User: Here are a target, a DUF2577 domain-containing protein, and a 68-residue minibinder. How does the starting design sit on it?

Target: MELAEVLYLYAQDAMKNGGLTDLTIGTVTGVNPLEITTKVAMAPLRQQVLFLTEPVIEKKIPILQHNHVIHDTYTGGGQSEDNLLQDAIVCYEDGKALPVQNGYIILNRALEVGDKVLLLRVMGGKRFIVLSRVFGGG

Starting design: SPEMREFIAESKRIVRRWRAKLVQLRREYAEARRAGDEREARKVLAKILILEVAKKRLEGFIAKLEAQ

This is the structural model for those sequences.
Amino acid sequence: MELAEVLYLYAQDAMKNGGLTDLTIGTVTGVNPLEITTKVAMAPLRQQVLFLTEPVIEKKIPILQHNHVIHDTYTGGGQSEDNLLQDAIVCYEDGKALPVQNGYIILNRALEVGDKVLLLRVMGGKRFIVLSRVFGGG
Amino acid sequence: SPEMREFIAESKRIVRRWRAKLVQLRREYAEARRAGDEREARKVLAKILILEVAKKRLEGFIAKLEAQ
Repeated sequence: MELAEVLYLYAQDAMKNGGLTDLTIGTVTGVNPLEITTKVAMAPLRQQVLFLTEPVIEKKIPILQHNHVIHDTYTGGGQSEDNLLQDAIVCYEDGKALPVQNGYIILNRALEVGDKVLLLRVMGGKRFIVLSRVFGGG
Repeated sequence: SPEMREFIAESKRIVRRWRAKLVQLRREYAEARRAGDEREARKVLAKILILEVAKKRLEGFIAKLEAQ
């Protein structure tokens, strides 16, 4: 299902049910500071009115790499020797390796200009919750 | 704070409203499928999928706030 078709169908339902009228798609138009534009607001939404949820907040952890020397390993020739054991930490989520960038394992990337997000309007428009990134076909 | 409690309460009311809406939408989907109205069925399915994602995310957000 195309993103544009989903947005059109959502807009058509908006007048039928107040709960769905509070959902809209926004576009990130700025980061640092965060700025999101929508079709339903005249002005961009800025940090003061936005609540970010975990799926849209950057999460990364530093990679700790170290080596071990393993003493007295057998080499098949009857002699012991020390061996260097090198480990790389690879973290997986849902069977896929997580990206590594600049010495960090990226658990979730930051919002970027151009990202589409699902927004929930609350408290009569005084606050908006960024519920999810929305990915279209490529 | 009293404002945060109101915010959480409103968010919970929204979840309940969406849960009821999902029951209604699933019924509409079944009706459209029985009638062979594929265009209407696709429209209703899209609403269901969006709302299911929205509800899951909002429930998670509420749970996070209450755990603090």

Advisor: The binder lays two helices across a largely hydrophobic surface. On helix 1, its M4, F7, I14 and W18 cover target strand residues including L23, F51, L120 and V122. On helix 2, its A54, L58 and F61 rest on the same region. Salt bridges link binder K21 to target D13 and binder K64 to target E54. All structures and outcomes here are model predictions, untested by experiment.

User: Binder R57, on helix 2, lies against target P55 and L131. Does R57N make the binder bind better?

Advisor: Yes, predicted binding goes up. N57 forms a hydrogen bond to the backbone of target L131, while binder W18 loses its bond to the backbone of target G19. A short amide probably suits this spot better than a long, flexible, charged side chain. This design becomes the parent sequence, on which further mutations are made.

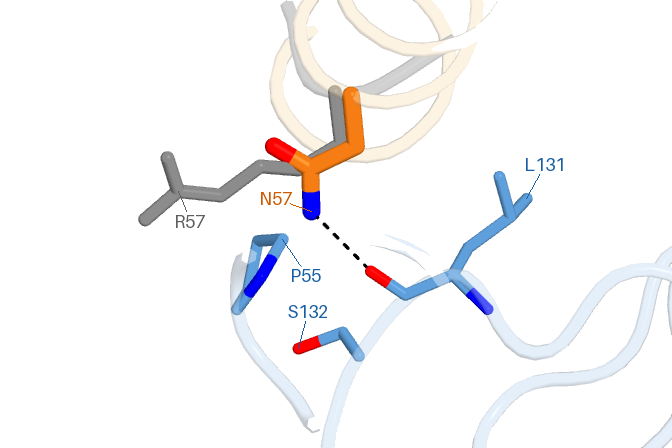
R57N beside target P55, L131 and S132, with the old side chain gray, the new one orange and target residues blue. Only one of the repeated predictions is pictured each time, with dashes for its possible hydrogen bonds; the text counts only contacts that most of the models share.

User: Binder L49, on helix 2, has no lasting target contact. Will the target be bound less tightly after L49V?

Advisor: No, about equally tightly in the model. V49 finds no steady partner either, which may explain the tolerance, although binder I50 now reaches target L3. The parent sequence keeps L49.

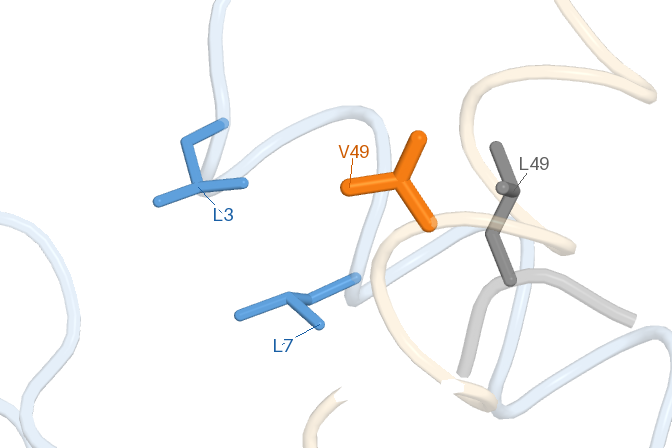
L49V with target L3 and L7.

User: On helix 2, binder A46 touches target Y10, and binder L58 touches target L120 and L131. Verdict on A46L+L58R?

Advisor: Strongly detrimental, by prediction, and the pair is dropped. The model cannot place the binder reliably. Burying arginine's charge among leucines is a plausible cause, but this design does not separate the mutations.

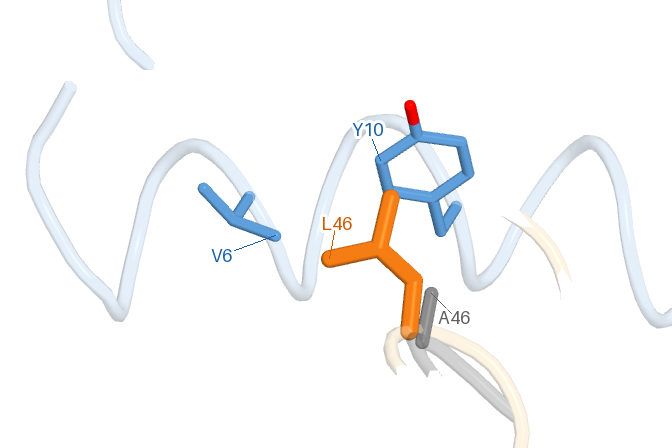
A46L overlaid on the earlier pose, with target V6 and Y10.

User: Binder N57 hydrogen-bonds to the backbone of target L131. Does N57G improve binding?

Advisor: No, it is predicted to bind far worse. Glycine only grazes target T53 and L131, and binder E10 loses its packing against target V122 and M123. Glycine has no side chain to make the hydrogen bond and may also loosen the helix. N57 stays.

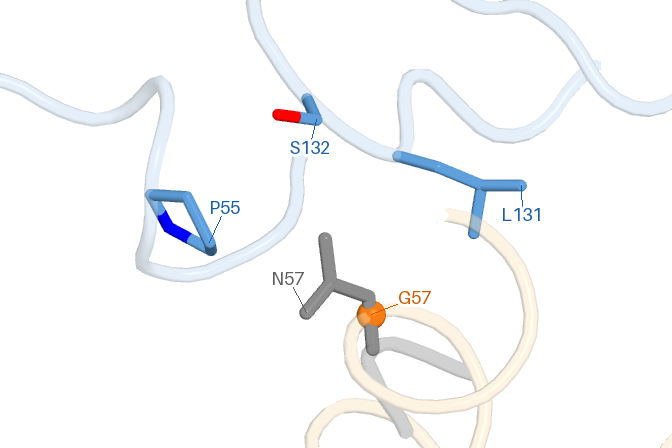
N57G with target P55, L131 and S132.

User: Binder L25, on helix 1, has no steady partner, while binder A46 meets target Y10. Is binding weaker after L25F+A46L?

Advisor: No, it is predicted to be tighter. F25 rests on target G18, L46 spans target Y10 and A14, and binder K47 gains contact with target N17 and G18. Larger hydrophobic groups seem to fill space along the target helix, though neither mutation can be credited alone. Both enter the parent sequence. Since A46L is accommodated here, L58R looks the likelier cause of the earlier loss.

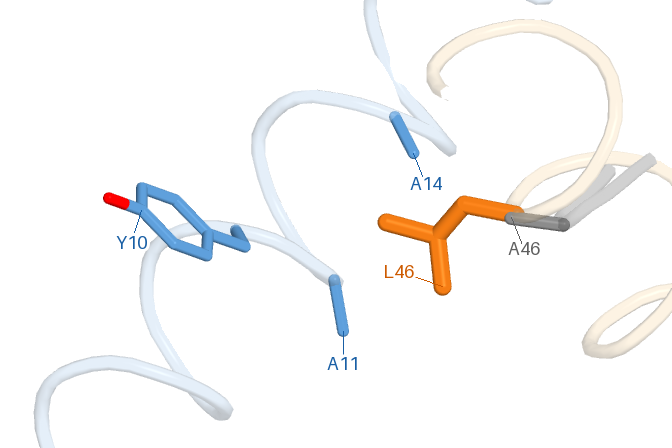
A46L with target Y10, A11 and A14.

User: Binder E6, on helix 1, makes no consistent target contact. Verdict on E6V?

Advisor: Neutral in the prediction. The valine does not engage the target either, so its hydrophobic surface presumably has nothing to bury against. The parent sequence is unchanged.

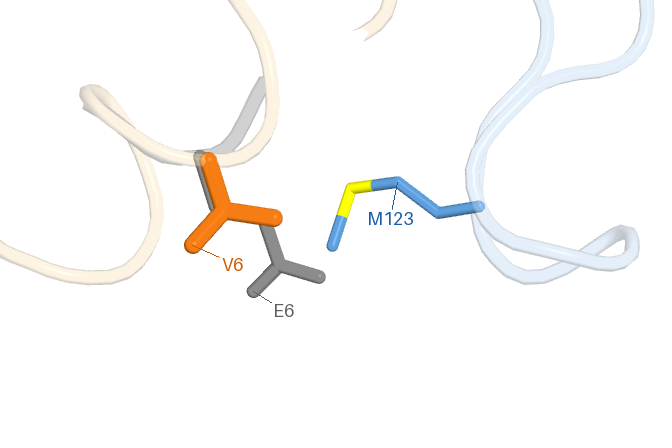
E6V with target M123.

User: Binder F7 sits among target F51, V122, M123 and I129, and binder F61 against target F51, T53 and I129. Does F7K+F61Y help?

Advisor: No, computed binding is far worse, with no dependable bound arrangement. Lysine brings a charge and tyrosine a hydroxyl to a mostly nonpolar patch, and either could be costly to take out of water. Neither is kept.

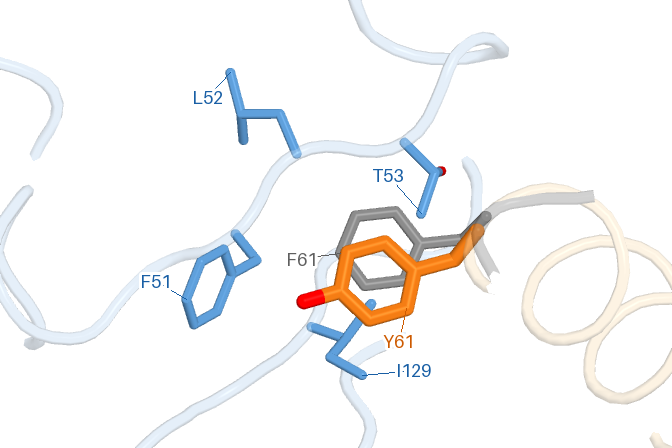
F61Y overlaid on the earlier pose, with target F51, L52, T53 and I129.

User: Binder F7 occupies that patch, and binder F25 lies over target G18. Will the target be held less tightly after F7W+F25M?

Advisor: Yes, much less tightly, the model predicts. W7 retains the phenylalanine's partners and adds target R127, M25 touches target L20 instead of G18, and binder K47 loses target N17. Tryptophan may be too bulky, or the ring at binder position 25 may be missed; the contacts do not settle it. The parent sequence stands.

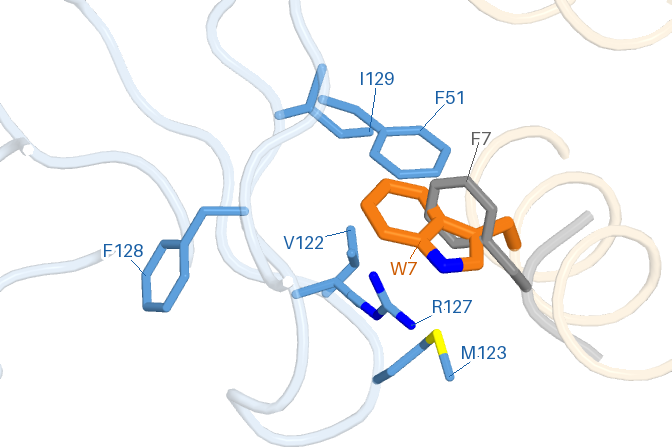
F7W with target F51, V122, M123, R127, F128 and I129.

User: Binder L51, on helix 2, touches target L20, while binder F7 covers the patch around target F51. Verdict on F7N+L51E?

Advisor: Predicted to be highly detrimental, so it is set aside. No trustworthy placement emerges. Both mutations put polar groups where hydrophobic side chains meet the target, which probably explains the loss, though their shares are unknown.

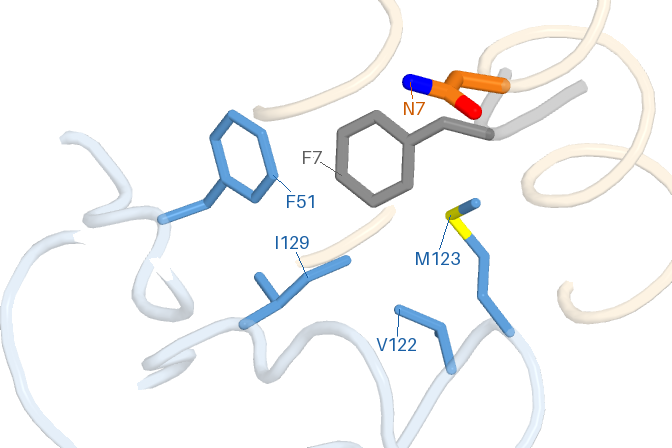
F7N overlaid on the earlier pose, with target F51, V122, M123 and I129.

User: Does F7L alone, replacing the ring that meets target F51, V122, M123 and I129, give better binding?

Advisor: Yes, modelled binding improves. Binder L7 keeps target F51, V122 and M123 but not I129. Binder E6 now touches target M123, and binder K64 loses its packing against target E54 while keeping the salt bridge. Leucine preserves the hydrophobic character and may fit more comfortably than the ring. F7L joins the parent sequence.

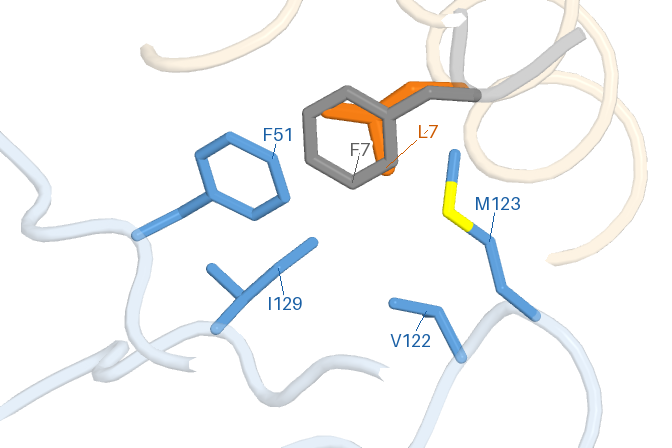
F7L with target F51, V122, M123 and I129.

User: Binder K43, on helix 2, has no stable target contact. Does K43E loosen binding?

Advisor: No, predicted binding is about as tight. E43 merely brushes target Y10, so the position seems too peripheral for a charge reversal to matter. K43 remains.

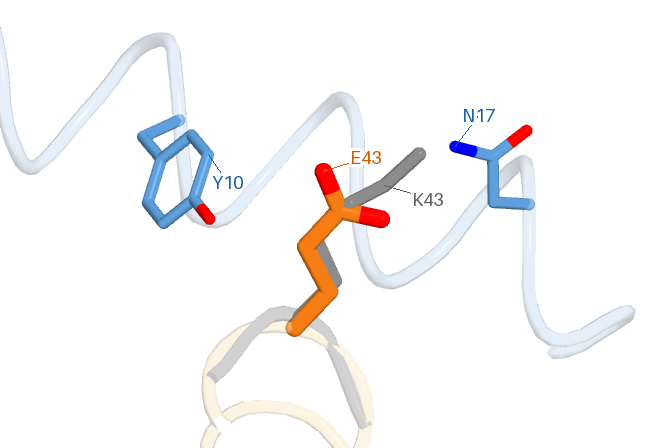
K43E with target Y10 and N17.

User: Binder K21, on helix 1, now hydrogen-bonds to the backbone of target G18, and binder K47, on helix 2, lies along target A14, N17 and G18. Verdict on K21Q+K47A?

Advisor: Neutral, as computed. Q21 only skims target G18 and L20, A47 hardly reaches target A14, and binder L7 loses target V122. Gains elsewhere may compensate: binder F25 meets target L20, binder L46 meets target A11, and binder K43 forms a salt bridge with target D13. The pair is not carried forward.

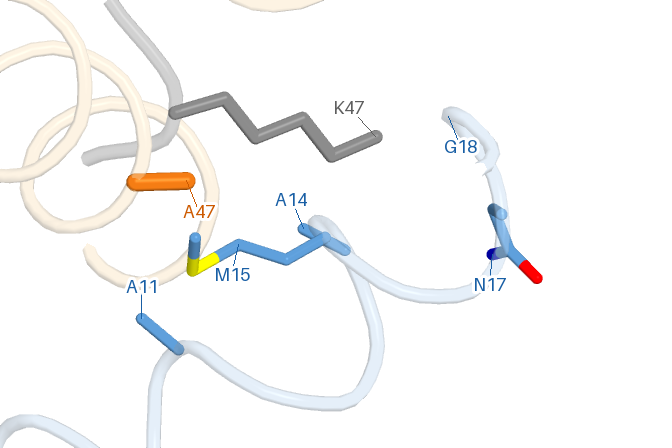
K47A with target A11, A14, M15, N17 and G18.

User: Binder E3, early in helix 1, touches target M123 and forms a salt bridge with target R127. Does E3L strengthen binding?

Advisor: No, expected binding stays about the same. The leucine keeps target M123 without the salt bridge, binder K64 regains packing against target E54, and binder L7 loses target V122. The bridge probably adds little, as is common for ion pairs at an interface's edge. The parent sequence keeps E3.

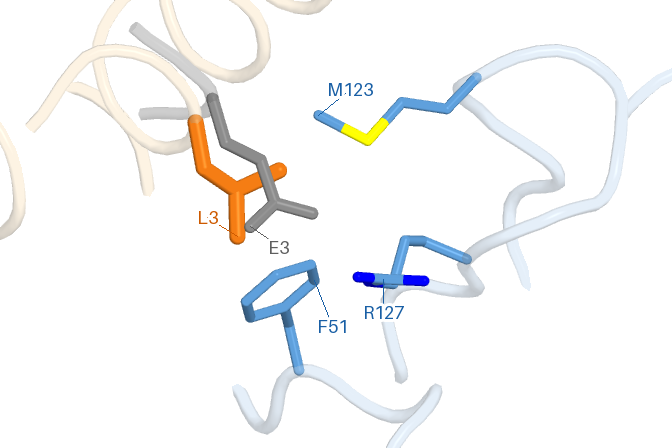
E3L with target F51, M123 and R127.

User: On helix 1, binder L7 contacts target F51, V122 and M123, and binder W18 covers target L23 and L120. Will the hold be weaker after L7V+W18V?

Advisor: Yes, far weaker in the prediction. V7 loses target V122, and V18 touches target L20 instead. Binder E10 comes near the like charge of target D22, binder K47 loses target N17 and G18, and binder L46 trades target A14 for target L7. The smaller side chains likely underfill the interface and let the binder shift, though neither is tested alone. Both are discarded.

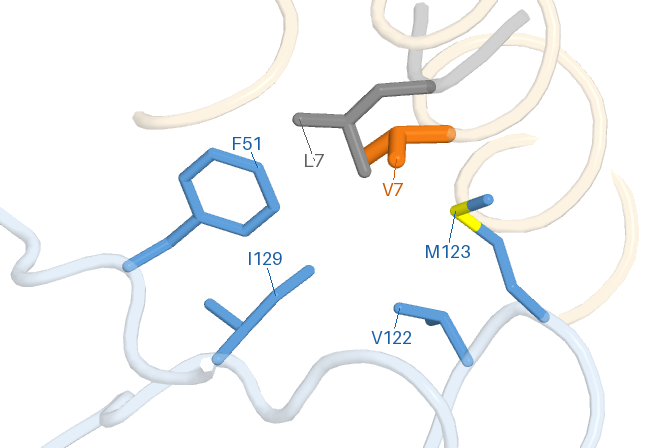
L7V with target F51, V122, M123 and I129.

User: Binder E6 touches target M123, and binder A54, on helix 2, touches target L23. Verdict on E6D+A54G?

Advisor: Neutral by prediction. D6 has no steady partner, and G54 makes only glancing contact with target L118 and L131. The original contacts apparently contribute little. The parent sequence stays as it is.

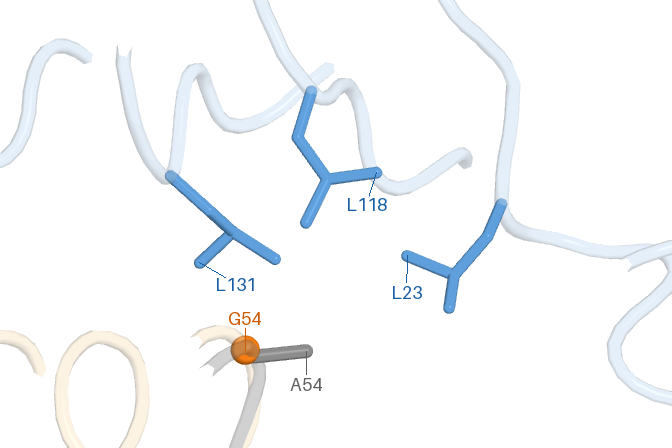
A54G with target L23, L118 and L131.

User: Binder K43 still lacks a steady partner in the parent sequence. Does K43S make it bind better?

Advisor: No, modelled binding is essentially unchanged, and the mutation is not kept. Serine makes no lasting contact either. Together with K43E, this suggests that neither length nor charge matters much here.

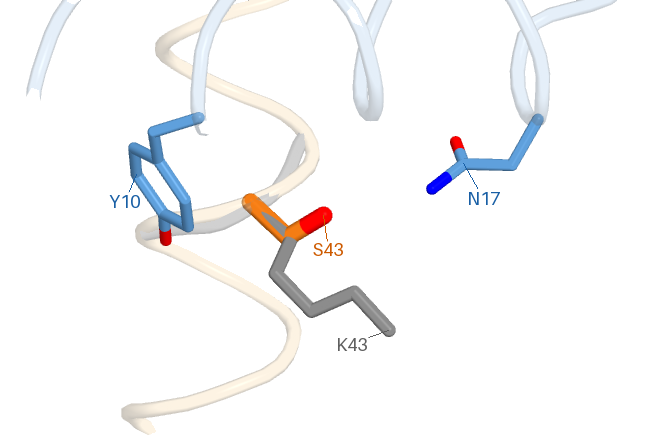
K43S with target Y10 and N17.

User: Binder K64, near the end of helix 2, forms a salt bridge with target E54. Is the target bound less tightly after K64R?

Advisor: No, about equally tightly, as computed. Arginine keeps the bridge and also leans against target E54. Either positive side chain seems to serve, and K64 stays.

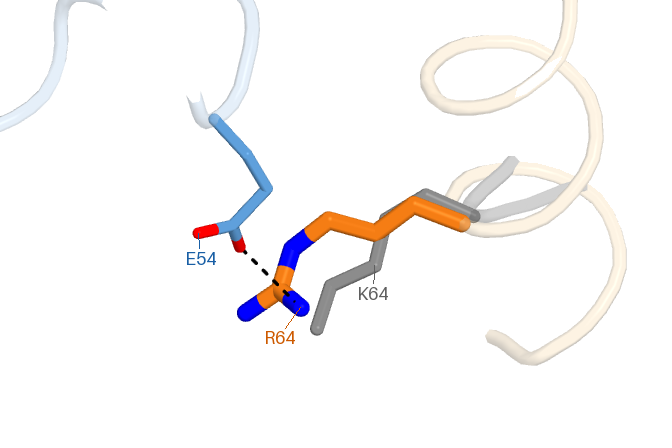
K64R with target E54.

User: Binder L7 nestles against target F51, V122 and M123, and binder F25 against target G18. Verdict on L7H+F25Q?

Advisor: Severely detrimental in the model, which finds no convincing way to seat the binder. Making both hydrophobic contacts more polar probably weakens helix 1's grip at widely separated points, although either mutation could dominate. Neither is adopted.

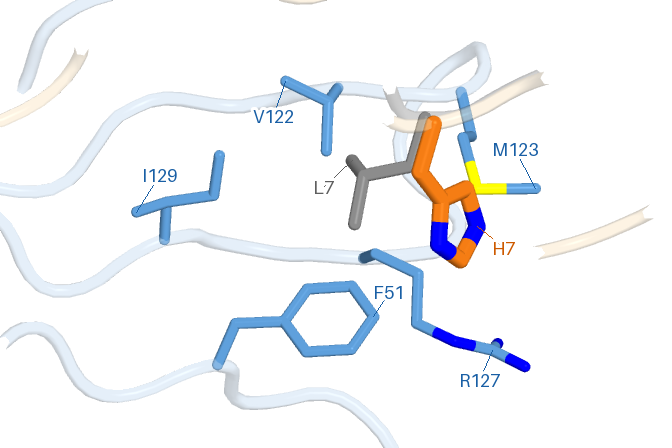
L7H overlaid on the earlier pose, with target F51, V122, M123, R127 and I129.

User: Binder M4, on helix 1, rests against target F51. Does M4Y improve binding?

Advisor: No, predicted binding stays about level. Y4 scarcely reaches target F51, while binder K21 gains contact with target L20. Binder L7 and F61 also cover target F51, which may make this contact dispensable. M4 remains.

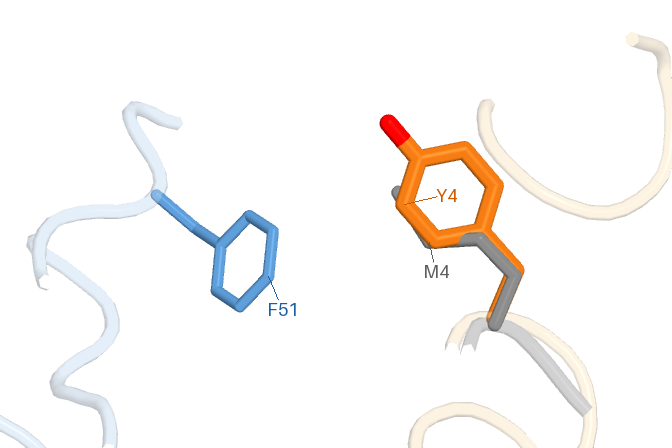
M4Y with target F51.

User: Which design comes out best overall?

Advisor: The one carrying F7L+L25F+A46L+R57N. It is predicted to bind far better than the starting design, and its interface is modelled with confidence.

Final design: SPEMRELIAESKRIVRRWRAKLVQFRREYAEARRAGDEREARKVLLKILILEVAKKNLEGFIAKLEAQ

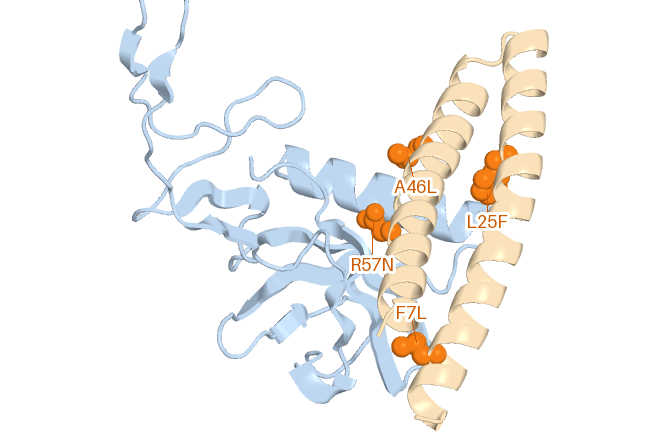
The whole final complex, with the target pale blue, the binder pale orange and side chains that differ from the start as orange spheres.

User: What does this target want from a binder?

Advisor: The predictions favor well-fitted hydrophobic side chains over the target's strands. At binder position 7, facing target F51, V122 and M123, leucine does better than phenylalanine. Binder W18, L58 and F61 appear to carry much of the remaining nonpolar contact, though they are only ever mutated alongside another position. At binder position 57, the favored residue is asparagine, which hydrogen-bonds to the backbone of target L131; arginine does less well and glycine far worse. Binder F25 and L46, taken together, improve predicted binding along the target helix from Y10 to G18.

There is more freedom at binder positions 3, 4, 6, 21, 43, 47, 49 and 54, where the mutations tried leave predicted binding about the same, and position 64 accepts lysine or arginine opposite target E54. The paired mutations suggest what to avoid: charged or polar groups on the hydrophobic face, shrinking binder positions 7 and 18 together, and combining a bulkier residue at 7 with loss of the ring at 25.